Biochemist: The target is an RNA-binding protein from Thermoprotei, possibly a single domain of it: MCESKAILIKNNTEETLLNDVILLEKEGPKYVLYNIEGKKLVLSEEYTLVKIDFLKHTIFFAGHVK

The starting design is an 82-residue minibinder: GESEGADAVALRSGGNAFRFVFTPSGKMVIKFISEAEYDELVPKVTDEQIDKMRDKLLDQLPFNEDEVDEMIEEVKRRKRAQ

Predicted complex (target, then binder):
């Protein structure tokens, strides 16, 4: 509805980082995600935001390290 | 009050609405919002504030110029209709 899924793309695979994301923050090189239940997920600095797909309600990050 | 040091705009794309905020400290916030929230926020920004957001969106987020310009044009149309 008003939420998105955050997905990590690595080596041709997709890994779900957090469901029902309602808030995305970036401070310096780091992204922080919050979902509708209040869960906070701080992403490490190697993760970069590569796409926001509004139609699929999906936020894509990429990370080459593991 | 008003976000005196922050730049904020509500935009729509792909049938969804978002609020983008860039603070003076360089923090960026994106909140997914409802259509009703979008309509409430649209009249609260000037065209100048909207245009300022264009460069920040292109610089900080993985949008191309066409995507940003489409969102900008949409919100300006919505403002004029109110």
């Amino acid at each position: 509805m008003c939420e998105s899924k955050a997905i990590l793309i690595k080596n041709n695979t997709e890994e779900t980082l957090l469901n029902d994301v309602i808030l995305l923050e970036k401070e310096g090189p780091k992204y922080v995600l919050y979902n509708i239940e209040g869960k906070k997920l701080v992403l490490s600095e190697e993760y970069t935001l590569v796409k926001i797909d509004f139609l699929k309600h999906t936020i894509f990050f990429a990370g080459h390290v593991k | 009050g008003e976000s005196e040091g922050a730049d904020a705009v509500a935009l729509r794309s792909g049938g969804n609405a978002f609020r983008f905020v860039f603070t003076p400290s360089g923090k960026m916030v994106i909140k997914f919002i409802s259509e009703a929230e979008y309509d409430e926020l649209v009249p609260k920004v000037t065209d100048e504030q909207i245009d300022k957001m264009r460069d920040k969106l292109l610089d900080q987020l993985p949008f191309n110029e066409d995507e940003v310009d489409e969102m900008i044009e949409e919100v300006k149309r919505r403002k004029r209709a109110q």

Where do they meet?

Structural biologist: Mostly along the target's strands. The binder's third strand pairs with one of them, with backbone hydrogen bonds from Met28, Ile30 and Phe32 to target Lys26, Leu24 and Ile22. Binder Pro62 lies over target Leu49, Val50 and Lys51, while binder Ser13, Phe18, Phe63 and Met71 gather around Phe54 in a target loop. The structures are computed, and every verdict on binding is a prediction from a modeled interface, not a measurement.

Biochemist: What do S13A, K27L and Q60T do to the starting design, our first incumbent?

Structural biologist: Predicted binding is weaker. Binder Lys27 forms a salt bridge with target Glu25; leucine cannot, and rests against target Glu27 instead. Ala13 still meets target Phe54, and position 60 has no steady contact either way. The lost charge pair is a plausible cause.

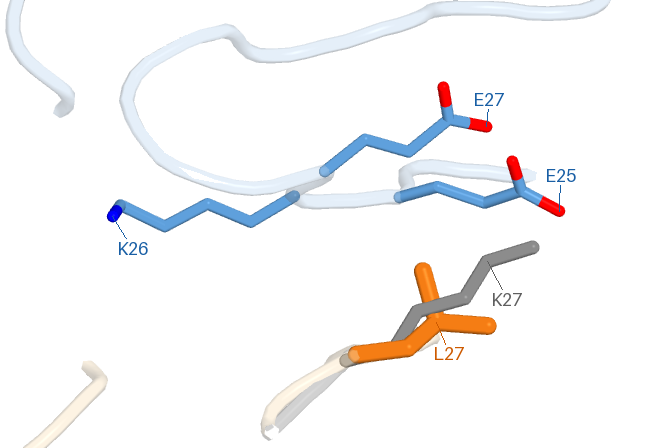
K27L near target Glu25, Lys26 and Glu27, with the old side chain gray, the new one orange and target residues blue. Throughout, dashed lines are the polar contacts of just the one model drawn; the description keeps to bonds found in a majority of the models.

Biochemist: And S13Q with I30A?

Structural biologist: That variant underperforms in silico. Binder Gln13 keeps the contact with target Phe54, and Ala30 keeps both its backbone bond and its contact with target Leu24. Alanine may bury less of that hydrophobic surface than isoleucine, but no lost contact explains the decline.

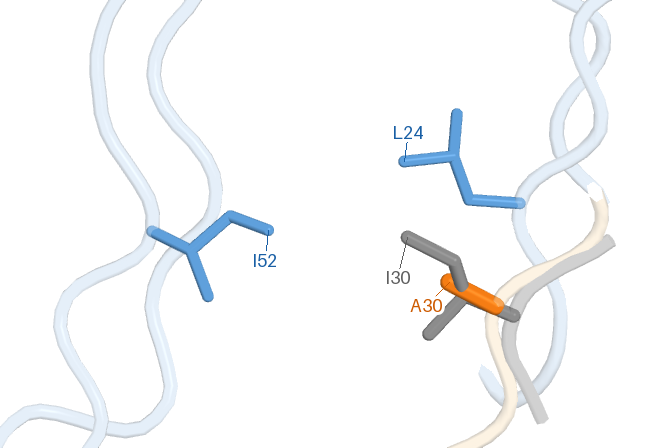
I30A beside target Leu24 and Ile52.

Biochemist: How about K27D and P62R?

Structural biologist: Predicted binding is far weaker, and the binder cannot be placed reliably. Aspartate would set a negative charge by target Glu25, and arginine would replace a compact ring on the target's Leu49 to Lys51 stretch with a long, charged chain. Either could be responsible.

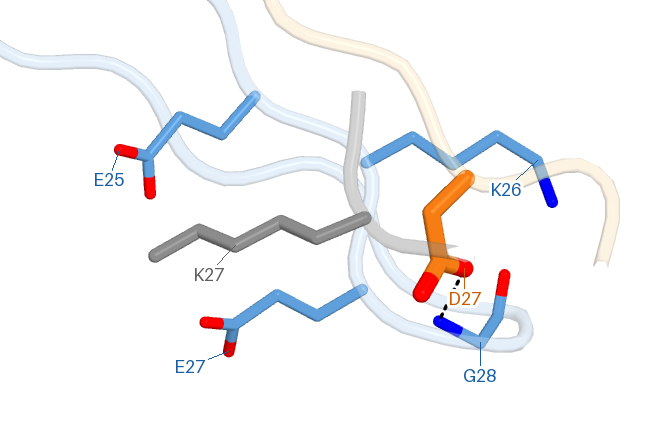
K27D with target Glu25, Lys26, Glu27 and Gly28.

Biochemist: What about F18Y plus Q60N?

Structural biologist: The prediction hardly moves, so the incumbent stays. Binder Tyr18 meets target Phe54 as phenylalanine does, suggesting room for a hydroxyl, and Asn60 has no steady partner. Binder Asn16 loses its hydrogen bond to the Phe54 backbone at little apparent cost.

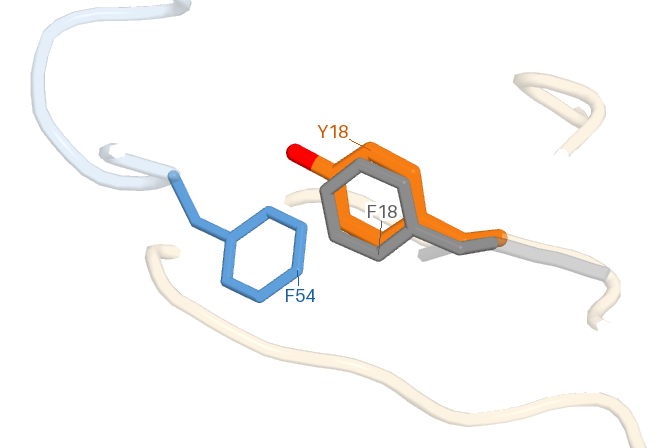
F18Y next to target Phe54.

Biochemist: Suppose we combine F18Q, S34F and L61M.

Structural biologist: It underperforms badly in silico, with no trustworthy arrangement of the complex. In the incumbent, Ser34 only grazes target Cys2, and Leu61 target Leu49 and Ile52. Phe18 sits against target Phe54, so making it polar is suspect, though the other substitutions could contribute.

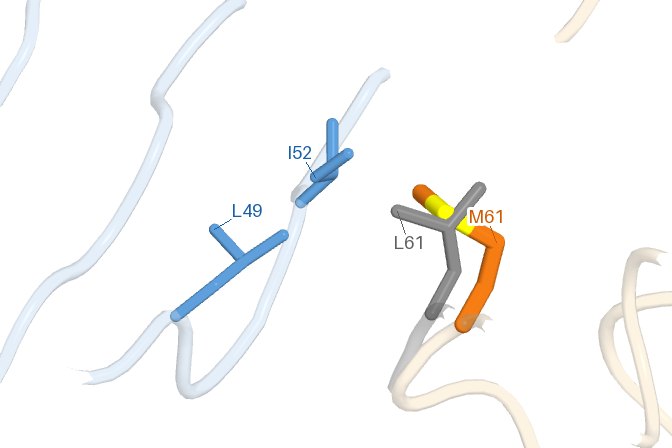
L61M near target Leu49 and Ile52.

Biochemist: What happens with N16L, F63M and M71R?

Structural biologist: Predicted binding is about level, and none is kept. Binder Leu16 gives up hydrogen bonds to target Phe54 and His57 but lies against Cys2 and His57. Met63 still covers target Ile52 and Phe54, while Arg71 leaves Phe54 and just brushes Leu55. Binder Ser13 gains hydrogen bonds to Phe54 and His57, perhaps compensating.

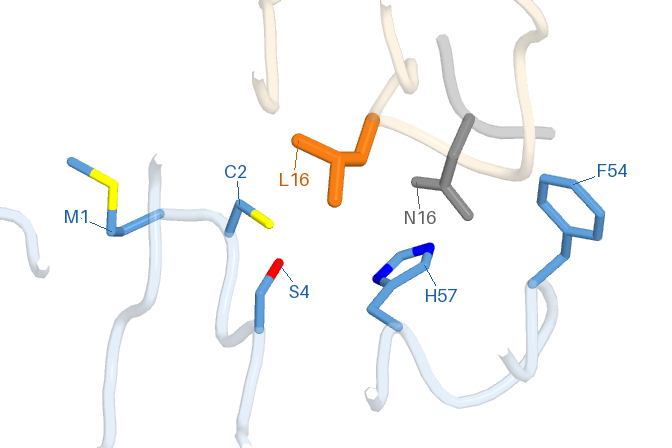
N16L among target Cys2, Phe54 and His57.

Biochemist: And G14F together with M28R?

Structural biologist: The pair underperforms in silico. Binder Phe14 makes fuller contact with target Leu55 than glycine does. Arg28 retains the backbone bond to target Lys26, but where methionine nestles against that lysine, arginine brings a like charge close. Repulsion may outweigh the added contact.

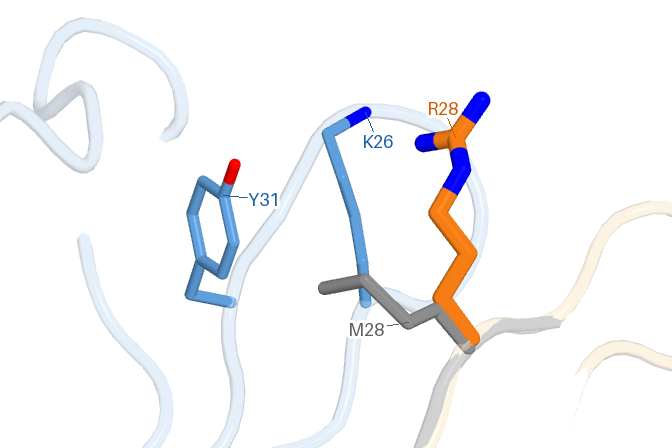
M28R beside target Lys26 and Tyr31.

Biochemist: Would an acid at 28 behave differently, in S13D, F18W and M28D?

Structural biologist: Predicted binding is much weaker, and no dependable complex emerges. Aspartate could complement target Lys26, but lacks methionine's long nonpolar surface. The other substitutions both alter the binder's contact with target Phe54, so the blame cannot be assigned.

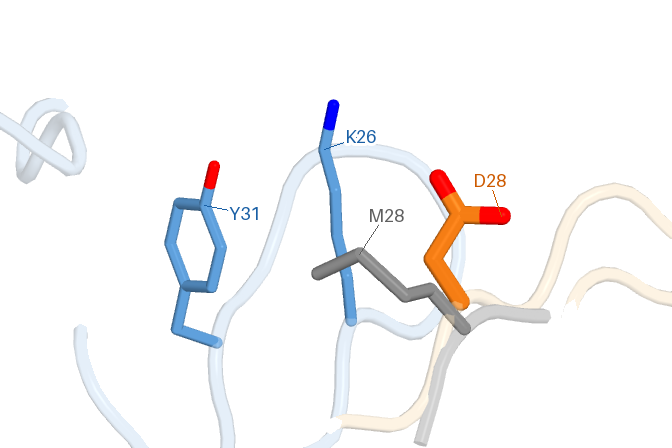
M28D with target Lys26 and Tyr31.

Biochemist: How do M28H, K31E and P62A fare?

Structural biologist: Far below the incumbent in silico, again without a reliable placement. The original binder residues lie against target Lys26, Leu23 and the Leu49 to Lys51 stretch, respectively. More polar or smaller replacements might erode all these contacts together.

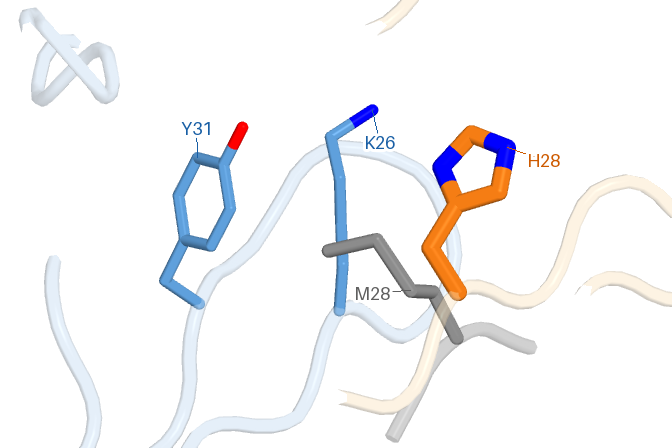
M28H near target Lys26 and Tyr31.

Biochemist: What about S13R and N16H?

Structural biologist: Predicted binding is stronger, and this variant becomes the incumbent. Binder Arg13 lies against target Phe54, where its long chain and positive charge could suit an aromatic ring. His16 keeps the hydrogen bond and contact with target His57. Yet the bond to the Phe54 backbone goes, as does binder Met71's contact, so the contacts alone don't explain the gain.

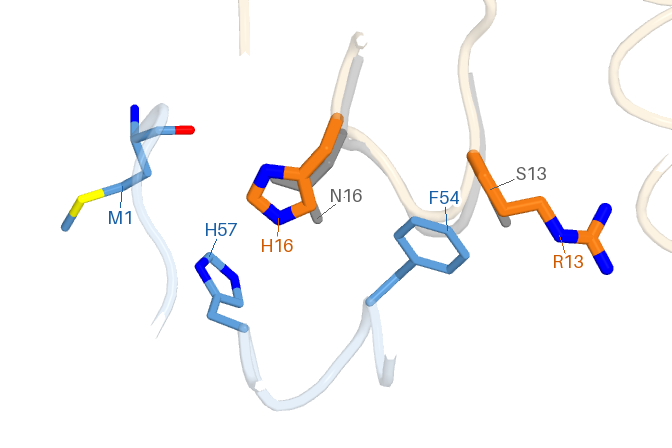
N16H and S13R around target Phe54 and His57.

Biochemist: On that background, what do M28Q, K31E and P62E do?

Structural biologist: They underperform by a wide margin in silico. Binder Gln28 keeps its backbone bond to target Lys26 but no longer rests against it. Glu31 leaves target Leu23 and only skims Ile22, and Glu62 scarcely reaches target Leu49 and Val50. Binder Phe32 gains target Phe54, but the thinner packing elsewhere probably dominates.

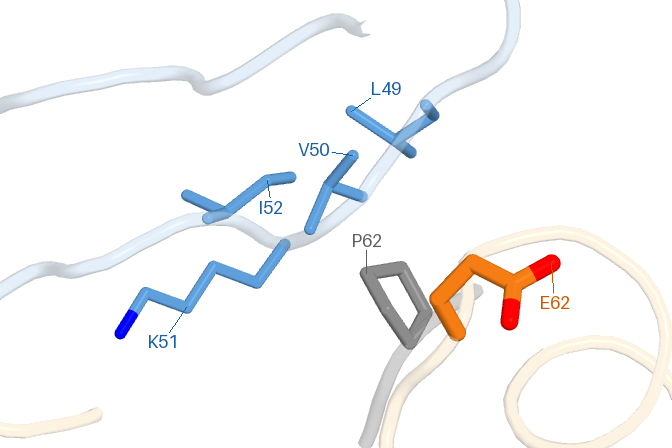
P62E over target Leu49, Val50, Lys51 and Ile52.

Biochemist: And H16N, S34L and L61I?

Structural biologist: Predicted binding weakens. The restored binder Asn16 engages target His57 much as histidine does, Leu34 has no steady partner, and Ile61 remains marginal near target Leu49 and Ile52. Neighboring Pro62 loses target Lys51, which may reflect a shifted binder loop.

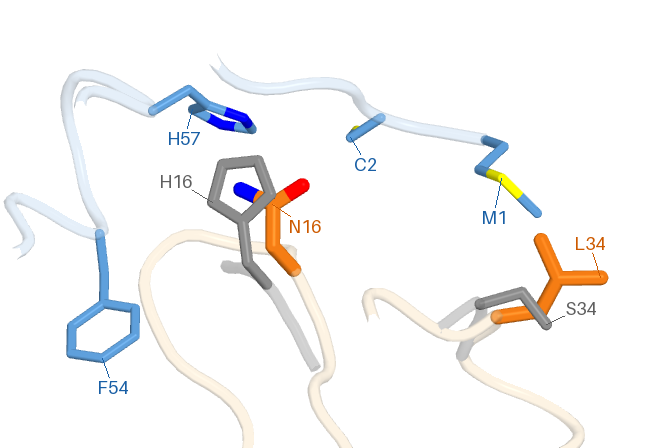
H16N and S34L with target Cys2, Phe54 and His57.

Biochemist: What is the result for M28Q, I30M and P62V?

Structural biologist: Much weaker predicted binding. Binder Gln28 holds its contacts with target Lys26 this time. Met30 keeps its backbone bond to target Leu24, but its side chain moves to Ile52, which binder Phe63 loses. Val62 reaches only target Leu49, hinting that hydrophobicity alone cannot replace proline's shape.

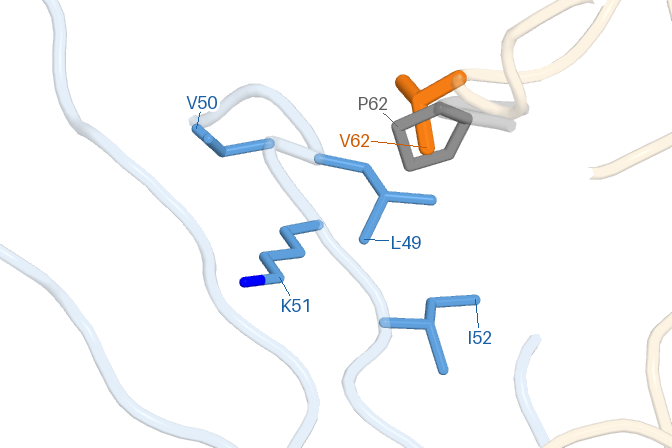
P62V beside target Leu49, Val50, Lys51 and Ile52.

Biochemist: And R13V, M28E and P62Q?

Structural biologist: The variant underperforms heavily in silico. Binder Val13 still touches target Phe54. Glu28 retains only its backbone bond to target Lys26, forming no salt bridge, and Gln62 holds target Leu49 and Val50 but loses Lys51. Looser packing at 28 and 62 is again a likely contributor.

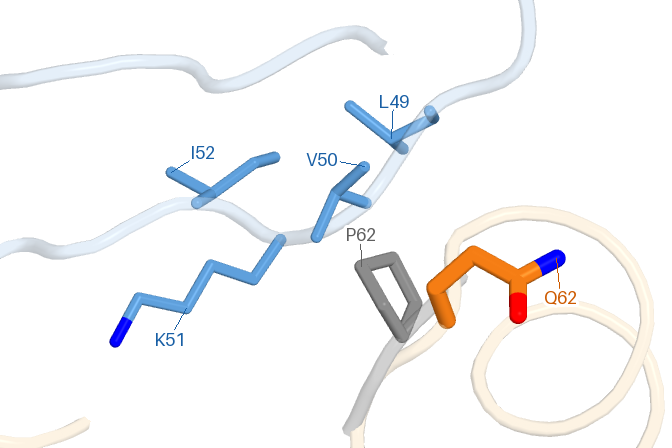
P62Q near target Leu49, Val50, Lys51 and Ile52.

Biochemist: What about two prolines, E2P and F32P?

Structural biologist: Predicted binding falls sharply. Binder position 2 has no steady contact before or after. Phe32, however, spans target Cys2, Ser4, Ile22 and Ile59, and proline retains only Cys2. The backbone bond to Ile22 also disappears, and proline has no amide hydrogen for strand pairing, so F32P is the likelier cause.

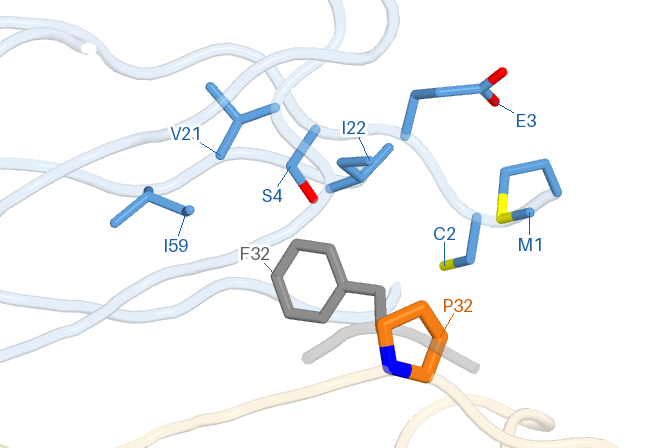
F32P among target Cys2, Ser4, Ile22 and Ile59.

Biochemist: How does R13D with F63W compare?

Structural biologist: It roughly ties in silico, and the incumbent stays. Binder Asp13 still meets target Phe54, Trp63 covers target Ile52 and Phe54 as phenylalanine does, and binder Gln60 gains a hydrogen bond to target Lys26. Positive charge at 13 therefore seems dispensable, unless the other changes mask its loss.

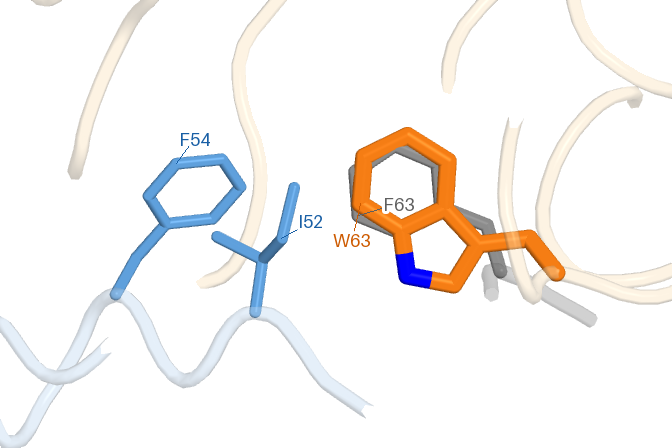
F63W against target Ile52 and Phe54.

Biochemist: And H16G, F18M and K31R?

Structural biologist: This variant outperforms in silico and takes over as the incumbent. Binder Gly16 gives up target His57, flexible Met18 reaches Ile52 as well as Phe54, and Arg31 stays on target Leu23. Binder Phe32 trades target Ile22, backbone bond included, for Ile52 and His57, and Met71 regains Phe54. Glycine may make room for this repacking, but no substitution can be credited alone.

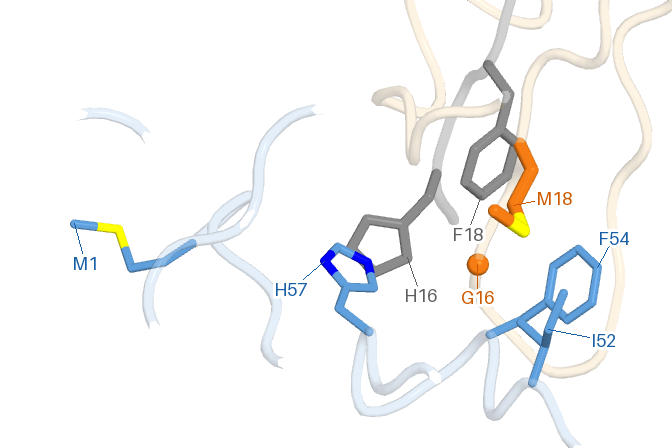
H16G and F18M around target Ile52, Phe54 and His57.

Biochemist: From there, what do R13W, G16I and M28D do?

Structural biologist: Predicted binding is far weaker, and the binder's position is unresolved. Binder Trp13 and Ile16 add bulk near target Phe54, possibly crowding it, while Asp28 removes the methionine lying against target Lys26. Without a reliable complex, these remain guesses.

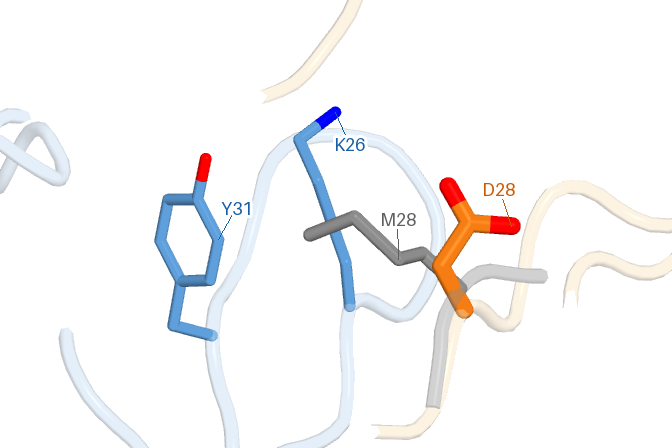
M28D next to target Lys26 and Tyr31.

Biochemist: What about R31I, Q60Y and F63L?

Structural biologist: They underperform greatly in silico. Binder Ile31 loses target Leu23. Tyr60 lacks the hydrogen bond that Gln60 makes to target Lys26 in the incumbent, and only brushes Leu49. Leu63 loses target Ile52 and Phe54. Both nonpolar replacements are shorter and may lack reach, or the whole binder may have shifted.

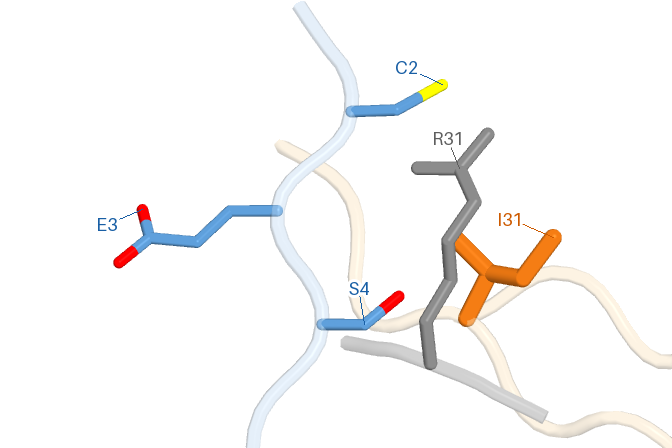
R31I near target Cys2, Glu3 and Ser4, with the old binder laid onto the new pose.

Biochemist: Which design comes out best overall?

Structural biologist: The one carrying S13R, N16G, F18M and K31R relative to the start. Its predicted binding is far stronger than the starting design's, and its interface is modeled with confidence: GESEGADAVALRRGGGAMRFVFTPSGKMVIRFISEAEYDELVPKVTDEQIDKMRDKLLDQLPFNEDEVDEMIEEVKRRKRAQ

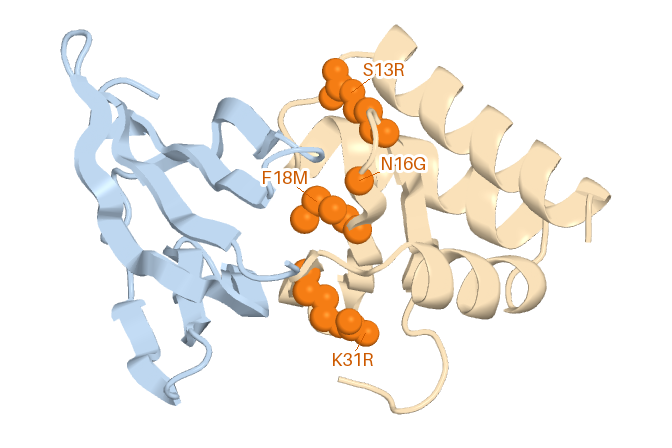
The final complex, with the target pale blue, the binder pale orange and side chains that differ from the start as orange spheres.

Biochemist: So what does this target want from a binder?

Structural biologist: The predictions favor a strand paired with target Leu24 and Lys26, carrying lysine at binder position 27 for target Glu25, methionine at 28 along Lys26, valine and isoleucine at 29 and 30, and lysine or arginine at 31 over Leu23. They favor a large aromatic at 32 and proline at 62 over the target's Leu49 to Ile52 stretch.

Around target Ile52 and Phe54, they favor sizable hydrophobic side chains: methionine or a modest aromatic at binder 18, and phenylalanine, tryptophan or methionine at 63. Positions 13 and 16 look more tolerant, with arginine and glycine in the best design, and hydrogen bonds from 16 appear optional.

They argue against proline at 32, losing the positive charge at 27, polar or charged residues at 28, and replacing Pro62. Every variant that changes Met28 or Pro62 underperforms in silico, although the substitutions always come in combinations, so each preference is an inference.